# Tuning a minibinder against a VOC family protein

The starting design is an 86-residue minibinder that lays a sheet of strands against its target, a VOC family protein from Mycobacteriaceae. All structures and changes in binding here come from computation, not measurement.

Target sequence: MTGEALWISSVTISAPDPRALAAFYQRLLGWTVTASEGPRPGESVEAGWAQLRAPDGAAGLTTINIEYEKHFIRPTWPSSPGTQHITVHMDLPTTDIDAAERHAIEAGAVTAQFQPQDGVRVMIDPAGHPFCLFQT

Starting design: KLTYGEDVDFDSDKEATVLLEKDDLKIYLVKVDGEYFLVHRFDINGEDFKWAYKIDKETKEVEYVFKKTDEGKSLFEKFIKIIDNQ

Co-folded model of the target and the binder:
Amino acid sequence: MTGEALWISSVTISAPDPRALAAFYQRLLGWTVTASEGPRPGESVEAGWAQLRAPDGAAGLTTINIEYEKHFIRPTWPSSPGTQHITVHMDLPTTDIDAAERHAIEAGAVTAQFQPQDGVRVMIDPAGHPFCLFQT
Amino acid sequence: KLTYGEDVDFDSDKEATVLLEKDDLKIYLVKVDGEYFLVHRFDINGEDFKWAYKIDKETKEVEYVFKKTDEGKSLFEKFIKIIDNQ
């Protein structure tokens, strides 16, 4: 008899403008923004949160939450001592990495200058998070 | 170099150039005080959103422009004036 089974239902990404970043991930992934809220009274105009969900039947992770971080510091890539490095990032598989890169740019990403690995394309989302496209 | 359909012209005399227009997203390269910014403009359920980051034209590295700072507020006022004169 095993104990309580746990599972991952979502990942949460911090952002300086969650609703704007959600629009990026909606364009990138084709997911639906299923919930969002703007700032509460007294908060910055970019505060709030958003949730995206994959269409039914999607493989892999199916929920992304984006939440406001008022002390957001843009991650650096590549990392260096004394700066905010990434700790978690997303990996997006593709059978055509050049087409995927073009699509990501058209959604609002930029391609990172530092690319240390064949078969991987490091992209930067509009808030500064690195994420990877990888060739399958 | 950035790929937004055509090669990006950082040396243009124009204050703003449209780099990409697809669906509800429009991305501009905007010059303010000798510096370059990528300004995104898009609509979410009738609400107009804009965000921006400074881009180094040589390295192509980007830095988010925070709206809540005095510098960011000033920059966004300039972005809107420049873009709306397109």

The binder's Phe42, Ile44, Phe49 and Trp51 cover a target helix bearing Arg19, Ala20 and Ala23. Its Tyr4, Leu20 and Lys22 meet a second helix at Ile105 and Glu106, while its sixth strand passes the target's Val110 and Gln113.

Each trial swaps binder residues in the working design, the best one so far, and is compared with it.

## Trial 1: isoleucine in place of Lys60

Q: Is this swap predicted to be neutral for binding?

A: No, it's detrimental. Lys60, in the sixth strand, rests against the target's Gln113; with isoleucine, no reliable pose emerges. A short, branched hydrocarbon may suit this polar neighbor less than flexible lysine does. Lys60 stays.

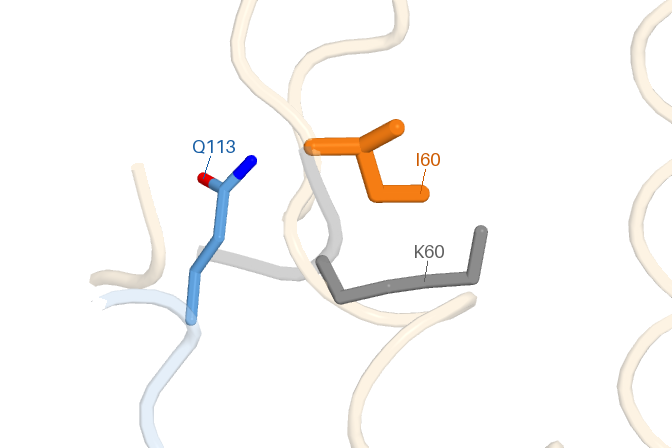
Isoleucine in place of Lys60 near the target's Gln113, with the old side chain gray, the new one orange and target residues blue. The close-ups each come from a single predicted structure, whose polar contacts are dashed; the text follows the consensus of the predictions, so the two can differ.

## Trial 2: asparagine in place of Glu61, glutamate in place of Phe66

Q: Tighter or looser predicted binding after this pair?

A: Tighter. Glu61 had no steady partner, whereas Asn61 touches the target's Gln113. Loop residue 66 gives up its packing on the target's Pro16 and Phe72. The binder shifts, losing some contacts, while its Tyr53 gains a hydrogen bond to the target's Arg74 and packing on Val110. The new seating may explain the gain, but neither swap can be credited alone. Both enter the working design.

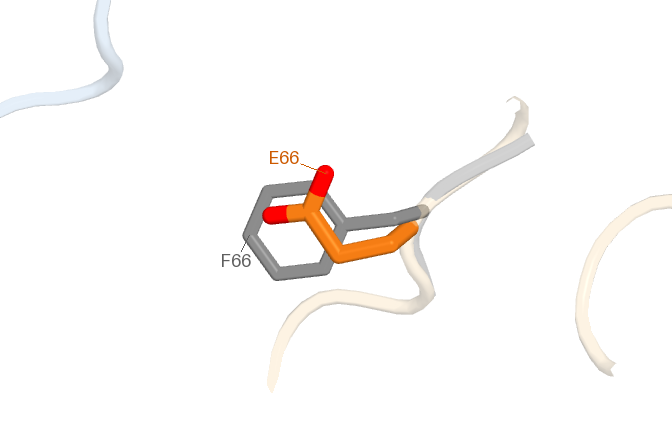
Glutamate in place of Phe66, with the old binder laid onto the new pose and no target residue close enough to draw.

## Trial 3: histidine in place of Leu2, aspartate in place of Tyr64

Q: Do these swaps render the binder less effective in the prediction?

A: Yes, much less. Leu2 has no steady contact, but Tyr64, in the sixth strand, now lies against the target's Arg74. The variant finds no dependable pose. Aspartate complements arginine's charge yet lacks the ring's broad surface, a possible cause. Both swaps are dropped.

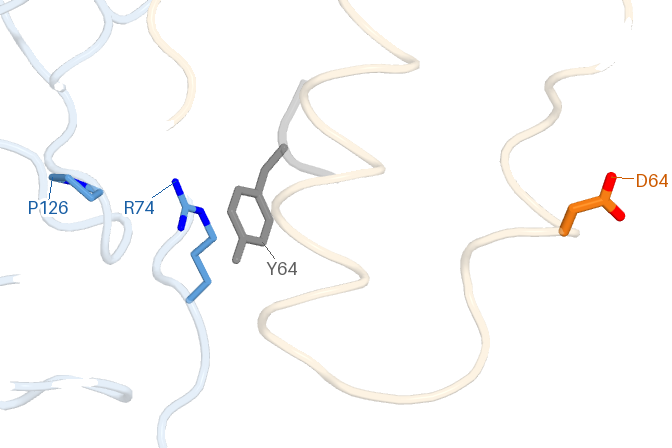
Aspartate in place of Tyr64, overlaid on the earlier pose near the target's Arg74 and Pro126.

## Trial 4: glutamine in place of Ile44, tyrosine in place of Phe49

Q: Is this pair neutral as far as modelled binding goes?

A: No, it's highly detrimental. Ile44 grazes the target's Ala23, and Phe49 covers its Asp17 and Ala20. Both swaps add polarity beside a helix face rich in alanine, but either could be why the pose becomes uncertain. Neither is kept.

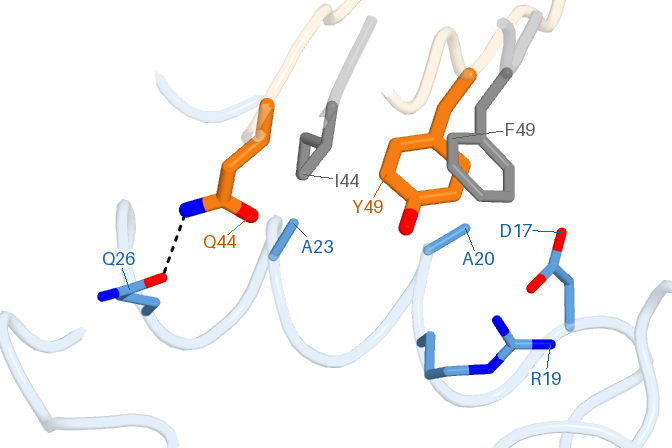
Glutamine in place of Ile44 and tyrosine in place of Phe49, near the target's Asp17, Arg19, Ala20 and Ala23.

## Trial 5: asparagine in place of Asp24, glutamine in place of Glu47, aspartate in place of Tyr53, phenylalanine in place of Tyr64

Q: Should we expect tighter or looser binding?

A: Far looser. Asp24 and Glu47 form salt bridges with the target's Arg27 and Arg19, which neutral amides cannot do. Tyr53 also loses the ring that meets the target's Val110, and Tyr64 its hydroxyl. No credible pose remains, the blame cannot be divided, and the working design stands.

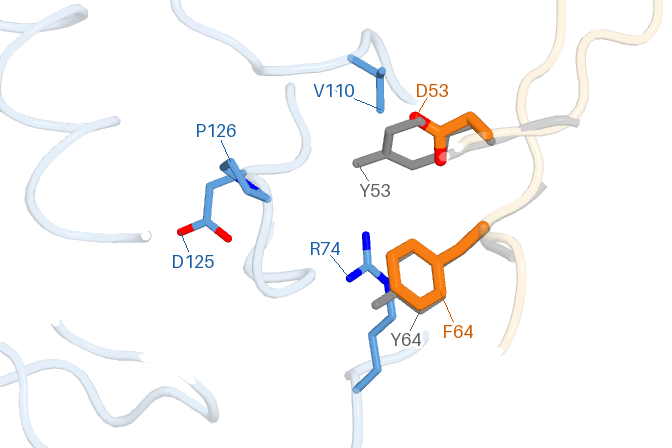
Aspartate in place of Tyr53 and phenylalanine in place of Tyr64, overlaid on the earlier pose near the target's Arg74 and Val110.

## Trial 6: asparagine in place of Asp23, tyrosine in place of Phe42, lysine in place of Tyr64, leucine in place of Lys68

Q: Does this set make the binder less effective, as computed?

A: Yes, far less, with no settled pose. Loop residues Asp23 and Lys68 only brush the target. The likelier trouble is a hydroxyl added where Phe42 covers the target's Ala20 and Ala23, or a positive charge beside its Arg74. All four are discarded.

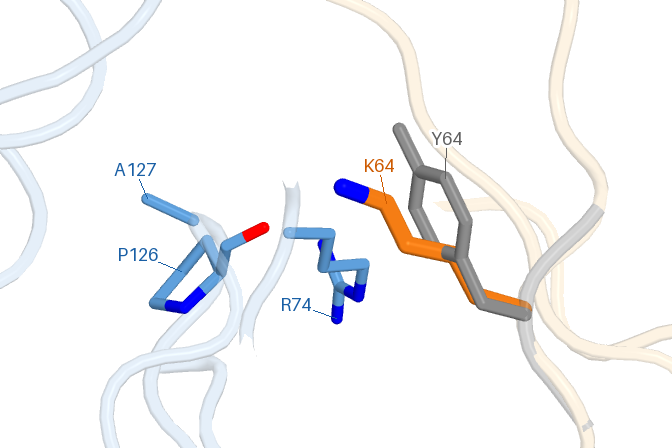
Lysine in place of Tyr64, overlaid on the earlier pose near the target's Arg74 and Pro126.

## Trial 7: phenylalanine in place of Tyr4, phenylalanine in place of Leu20, proline in place of Tyr64, asparagine in place of Lys68

Q: Are these swaps predicted to be neutral?

A: No, they're detrimental. Positions 4, 20 and 64 keep their target partners, Ile105, Glu106 and Arg74, while position 68 drifts from the target's Glu46 to Phe72. The binder shifts, and its Lys22 and Asp24 lose their salt bridges, which may outweigh new packing elsewhere. Nothing carries forward.

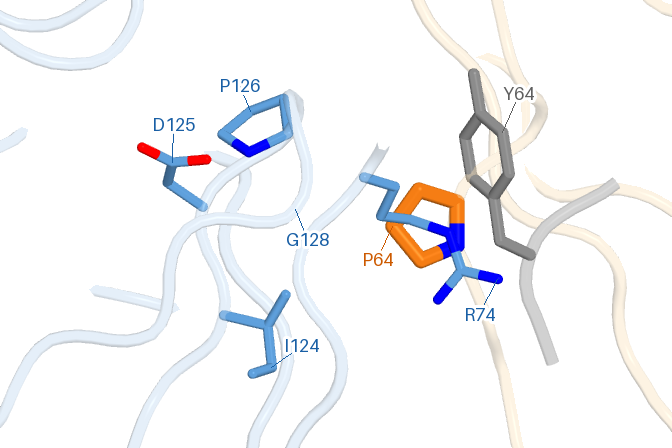
Proline in place of Tyr64, near the target's Arg74 and Pro126.

## Trial 8: aspartate in place of Leu25

Q: Tighter or looser modelled binding after this swap?

A: Looser. Leu25, in the third strand, touches the target's Arg27 and Ala107. Aspartate gains a salt bridge to Arg27 but leaves Ala107, and the shifted binder loses the bridges from its Lys22 and Asp24. A new charge pair can apparently cost more than it brings. Leu25 stays.

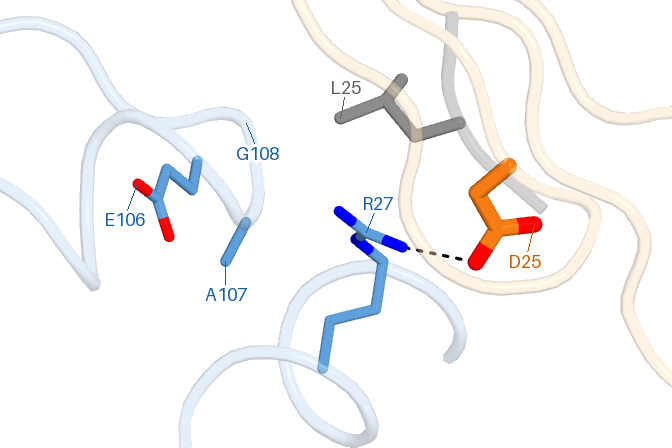
Aspartate in place of Leu25, near the target's Arg27, Glu106 and Ala107.

## Trial 9: glutamate in place of Leu20, glutamate in place of Lys68

Q: Is the binder predicted to be less effective with these two?

A: Yes, much less. Leu20, in the second strand, leans on the target's Glu106, and Lys68 skims its Glu46. Each swap puts an acid beside an acid, so repulsion plausibly explains the lack of a trustworthy pose. Both are dropped.

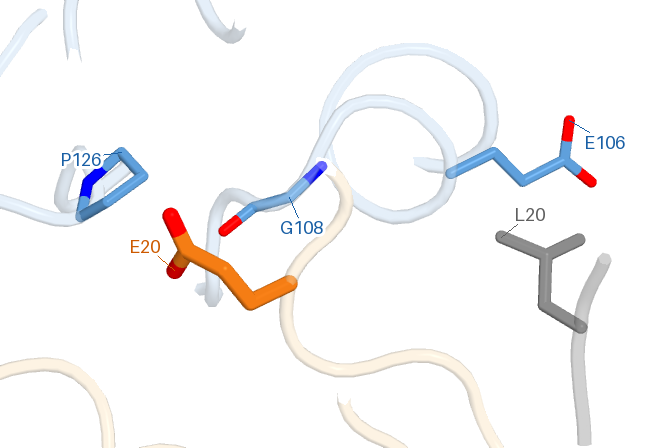
Glutamate in place of Leu20, overlaid on the earlier pose near the target's Glu106.

## Trial 10: glutamine in place of Leu20

Q: Is this a neutral change for computed binding?

A: No, it's highly beneficial. Glutamine keeps leucine's packing against the target's Glu106 and adds a hydrogen bond to that residue's backbone. Unlike glutamate, its amide can donate such a bond and carries no charge. The binder's Leu2, Phe49 and Trp51 also gain contacts, suggesting a snugger fit overall. Gln20 joins the working design.

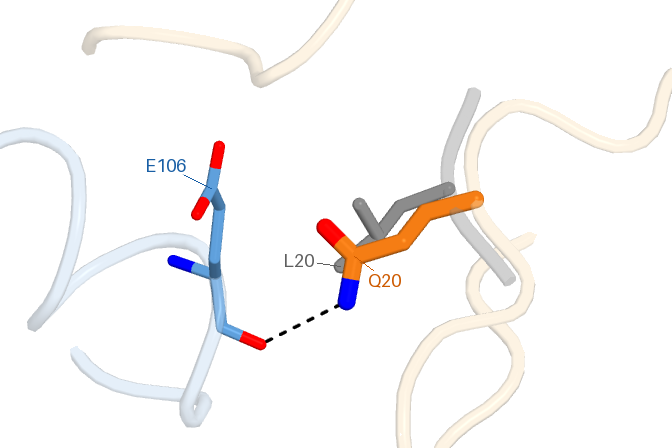
Glutamine in place of Leu20, beside the target's Glu106.

## Trial 11: arginine in place of Thr3, tyrosine in place of Gln20, glutamine in place of Asn61, arginine in place of Tyr64

Q: Tighter or looser binding in this prediction?

A: Far looser, without a convincing pose. Thr3 has no steady contact, but the other swaps disturb Gln20's hydrogen bond to the target's Glu106, Asn61's to Gln113, and Tyr64's packing on Arg74. Any could matter, and none is kept.

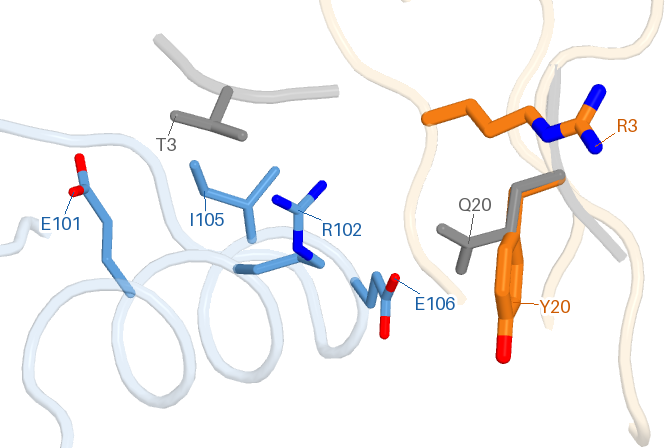
Arginine in place of Thr3 and tyrosine in place of Gln20, overlaid on the earlier pose near the target's Ile105 and Glu106.

## Trial 12: tyrosine in place of Phe49, arginine in place of Tyr64

Q: Does this pair render the modelled binder less effective?

A: Yes, far less. Phe49 spans the target's Asp17, Arg19 and Ala20, and tyrosine preserves its ring. Arginine at 64 is more drastic, facing the target's Arg74 with like charge. That makes it the likelier reason no firm pose appears, though it isn't tested alone. The working design stands.

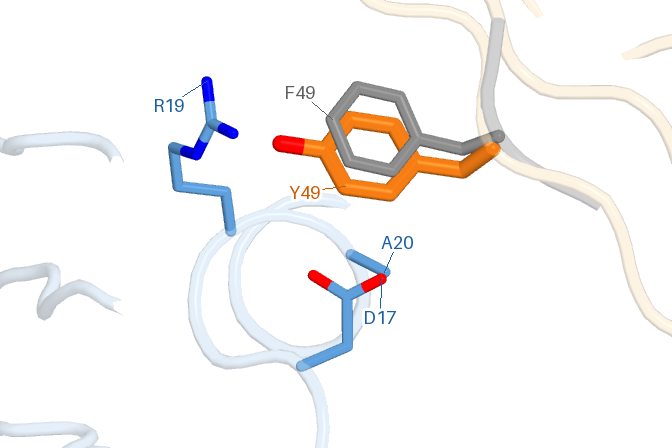
Tyrosine in place of Phe49, overlaid on the earlier pose near the target's Asp17, Arg19 and Ala20.

## Trial 13: glutamate in place of Leu25, methionine in place of Tyr53

Q: Are these swaps expected to leave binding unchanged?

A: No, they're very detrimental. Leu25 rests on the target's Arg27, and Tyr53, in the fifth strand, on Val110. The variant cannot be placed reliably. An acid at 25 has hurt before, and flexible methionine may be a poor substitute for a flat ring. Both are dropped.

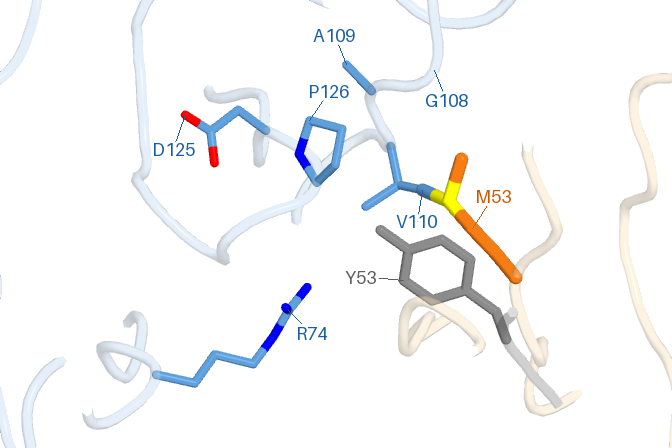
Methionine in place of Tyr53, near the target's Arg74, Val110 and Pro126.

## Trial 14: leucine in place of Phe42

Q: Tighter or looser computed binding after this swap?

A: Much looser. Phe42, in the fourth strand, lies over the target's Ala20 and Ala23; leucine yields no clear pose. Alanines are so small that the binder probably has to supply the bulk, and hydrophobic character alone seems insufficient. Phe42 stays.

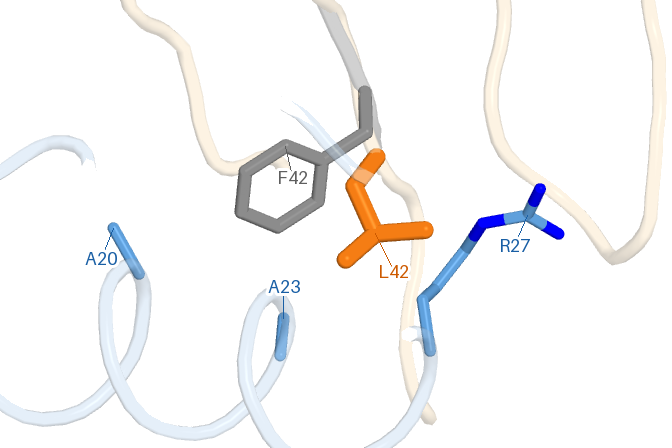
Leucine in place of Phe42, near the target's Ala20, Ala23 and Arg27.

## Trial 15: aspartate in place of Val62

Q: Does this swap make the binder less effective, by prediction?

A: Yes, far less. Val62 meets Val110 on a target strand, and with aspartate the pose is no longer dependable. Pressing a charge against hydrocarbon likely strips away water without offering a partner in return. Val62 stays.

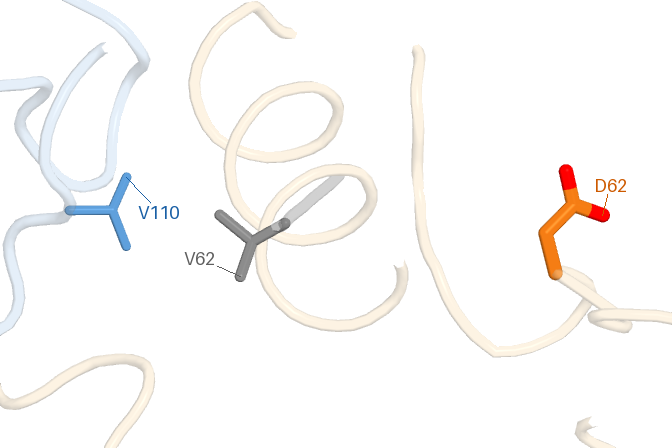
Aspartate in place of Val62, overlaid on the earlier pose near the target's Val110.

## Trial 16: tyrosine in place of Glu47

Q: Is this swap neutral for predicted binding?

A: No, it's strongly detrimental. Glu47, in the fifth strand, pairs with the target's Arg19. Tyrosine cannot form that salt bridge, and no secure pose is found, suggesting that the charge pair anchors this edge. Glu47 stays.

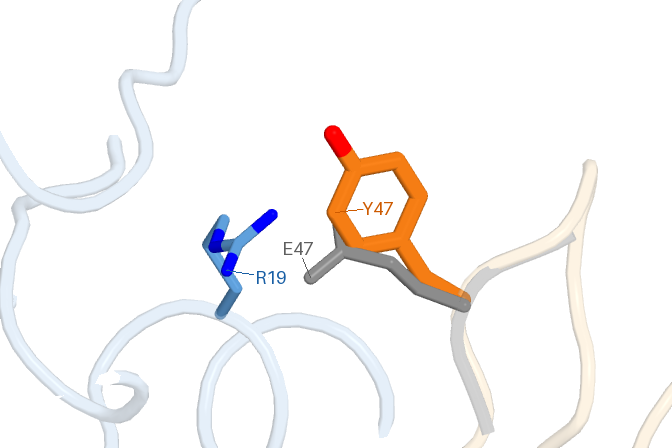
Tyrosine in place of Glu47, overlaid on the earlier pose near the target's Arg19.

## Trial 17: lysine in place of Tyr64

Q: Should binding come out tighter or looser in the model?

A: Far looser. The ring against the target's Arg74 gives way to a positive chain, and the pose becomes unreliable. Lost packing and repulsion may both contribute. This swap alone could account for trial 6, so that result says little about its companions. Tyr64 stays.

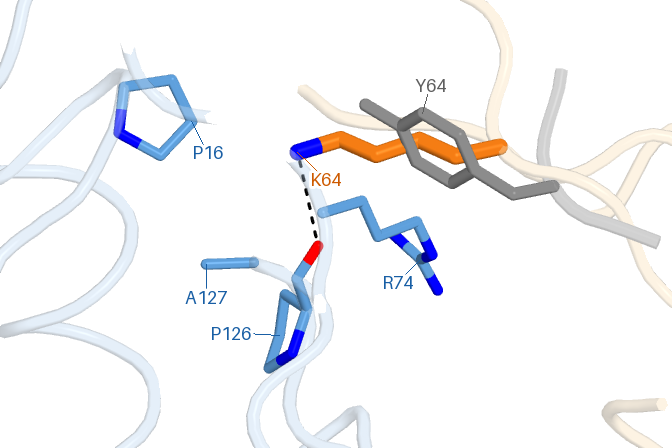
Lysine in place of Tyr64, near the target's Pro16, Arg74 and Pro126.

## Trial 18: glutamate in place of Leu2, arginine in place of Glu6, glutamine in place of Glu35, tyrosine in place of Phe49

Q: Do these swaps render the binder less effective in the prediction?

A: No, more effective. Glu2 keeps leucine's contact with the target's Val110 and adds Ile124. Arg6 reaches the target's Ile105, where Glu6 had no steady partner, while position 35 still has none. Tyr49 holds the target's Asp17 and Ala20 but loses Arg19.

The wider contact may explain the gain, though no swap is isolated. Tyr49 is tolerated here, hinting that its companions caused the losses in trials 4 and 12. All four enter the working design.

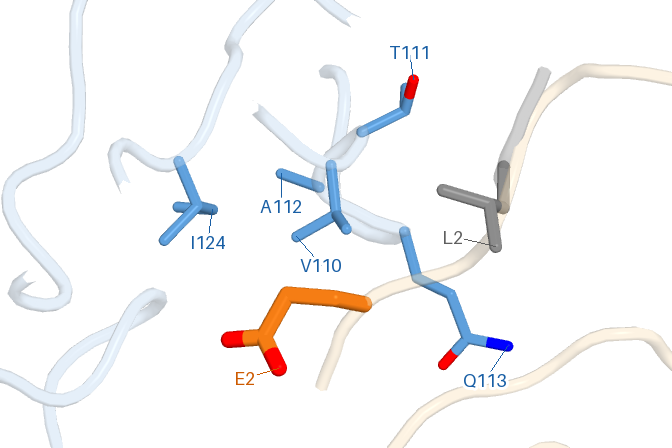
Glutamate in place of Leu2, with the old binder laid onto the new pose, near the target's Val110 and Ile124.

## Trial 19: threonine in place of Gln20, phenylalanine in place of Lys22, threonine in place of Asp24, aspartate in place of His40

Q: Is this set neutral as far as computed binding goes?

A: No, it's severely detrimental, leaving no believable pose. Gln20 and Lys22 hold the target's Glu106, Asp24 pairs with its Arg27, and His40 just reaches its Gly108. Removing two salt bridges and a hydrogen-bonding amide together is a plausible cause. None is kept.

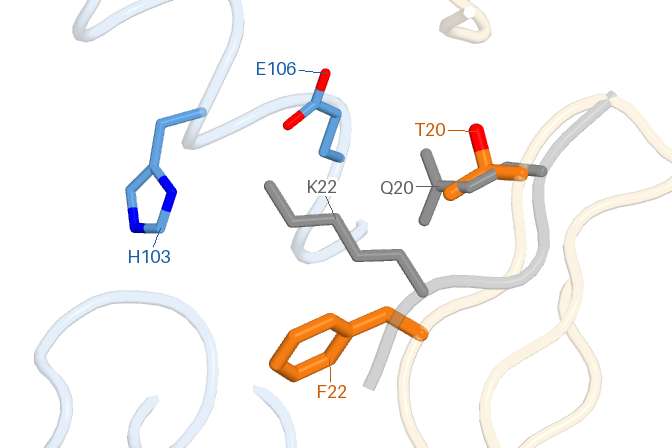
Threonine in place of Gln20 and phenylalanine in place of Lys22, overlaid on the earlier pose near the target's His103 and Glu106.

## The final design

The best design comes from trial 18 and is predicted to bind far better than the start, with a confidently modelled interface. It carries Glu2, Arg6, Gln20, Gln35, Tyr49, Asn61 and Glu66.

Final sequence: KETYGRDVDFDSDKEATVLQEKDDLKIYLVKVDGQYFLVHRFDINGEDYKWAYKIDKETKNVEYVEKKTDEGKSLFEKFIKIIDNQ

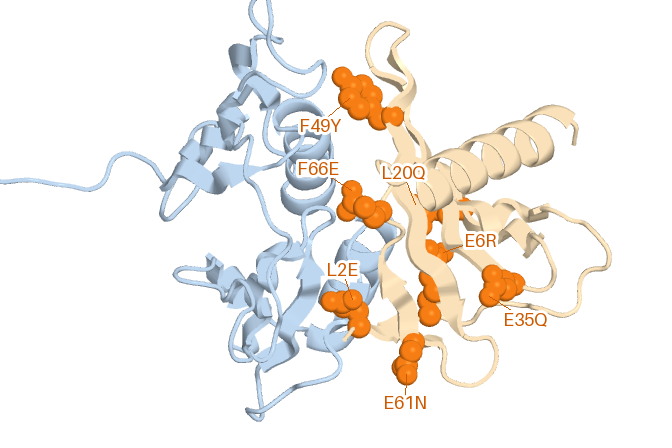
The final complex, with the target pale blue, the binder pale orange and side chains that differ from the start as orange spheres.

## What this target wants

The predictions favor a hydrophobic center: phenylalanine at binder position 42 over the target's Ala20 and Ala23, valine at 62 against its Val110, and tyrosine at 64 against its Arg74. Rings at 49, 51 and 53 extend the packing, and the first strand adds backbone hydrogen bonds to the target's Thr111 and Gln113, though these features are not tested individually.

Around that center, they favor matched polar partners: glutamine at 20 for the backbone of the target's Glu106, and glutamate at 47 for its Arg19. Lys22 and Asp24, which pair with the target's Glu106 and Arg27, also look worth keeping, on less direct evidence.

The predictions disfavor shrinking Phe42, putting an acid at 25 or 62, placing a positive charge at 64, and replacing Lys60 with isoleucine. Above all, they favor polar contacts that add to existing packing without displacing it.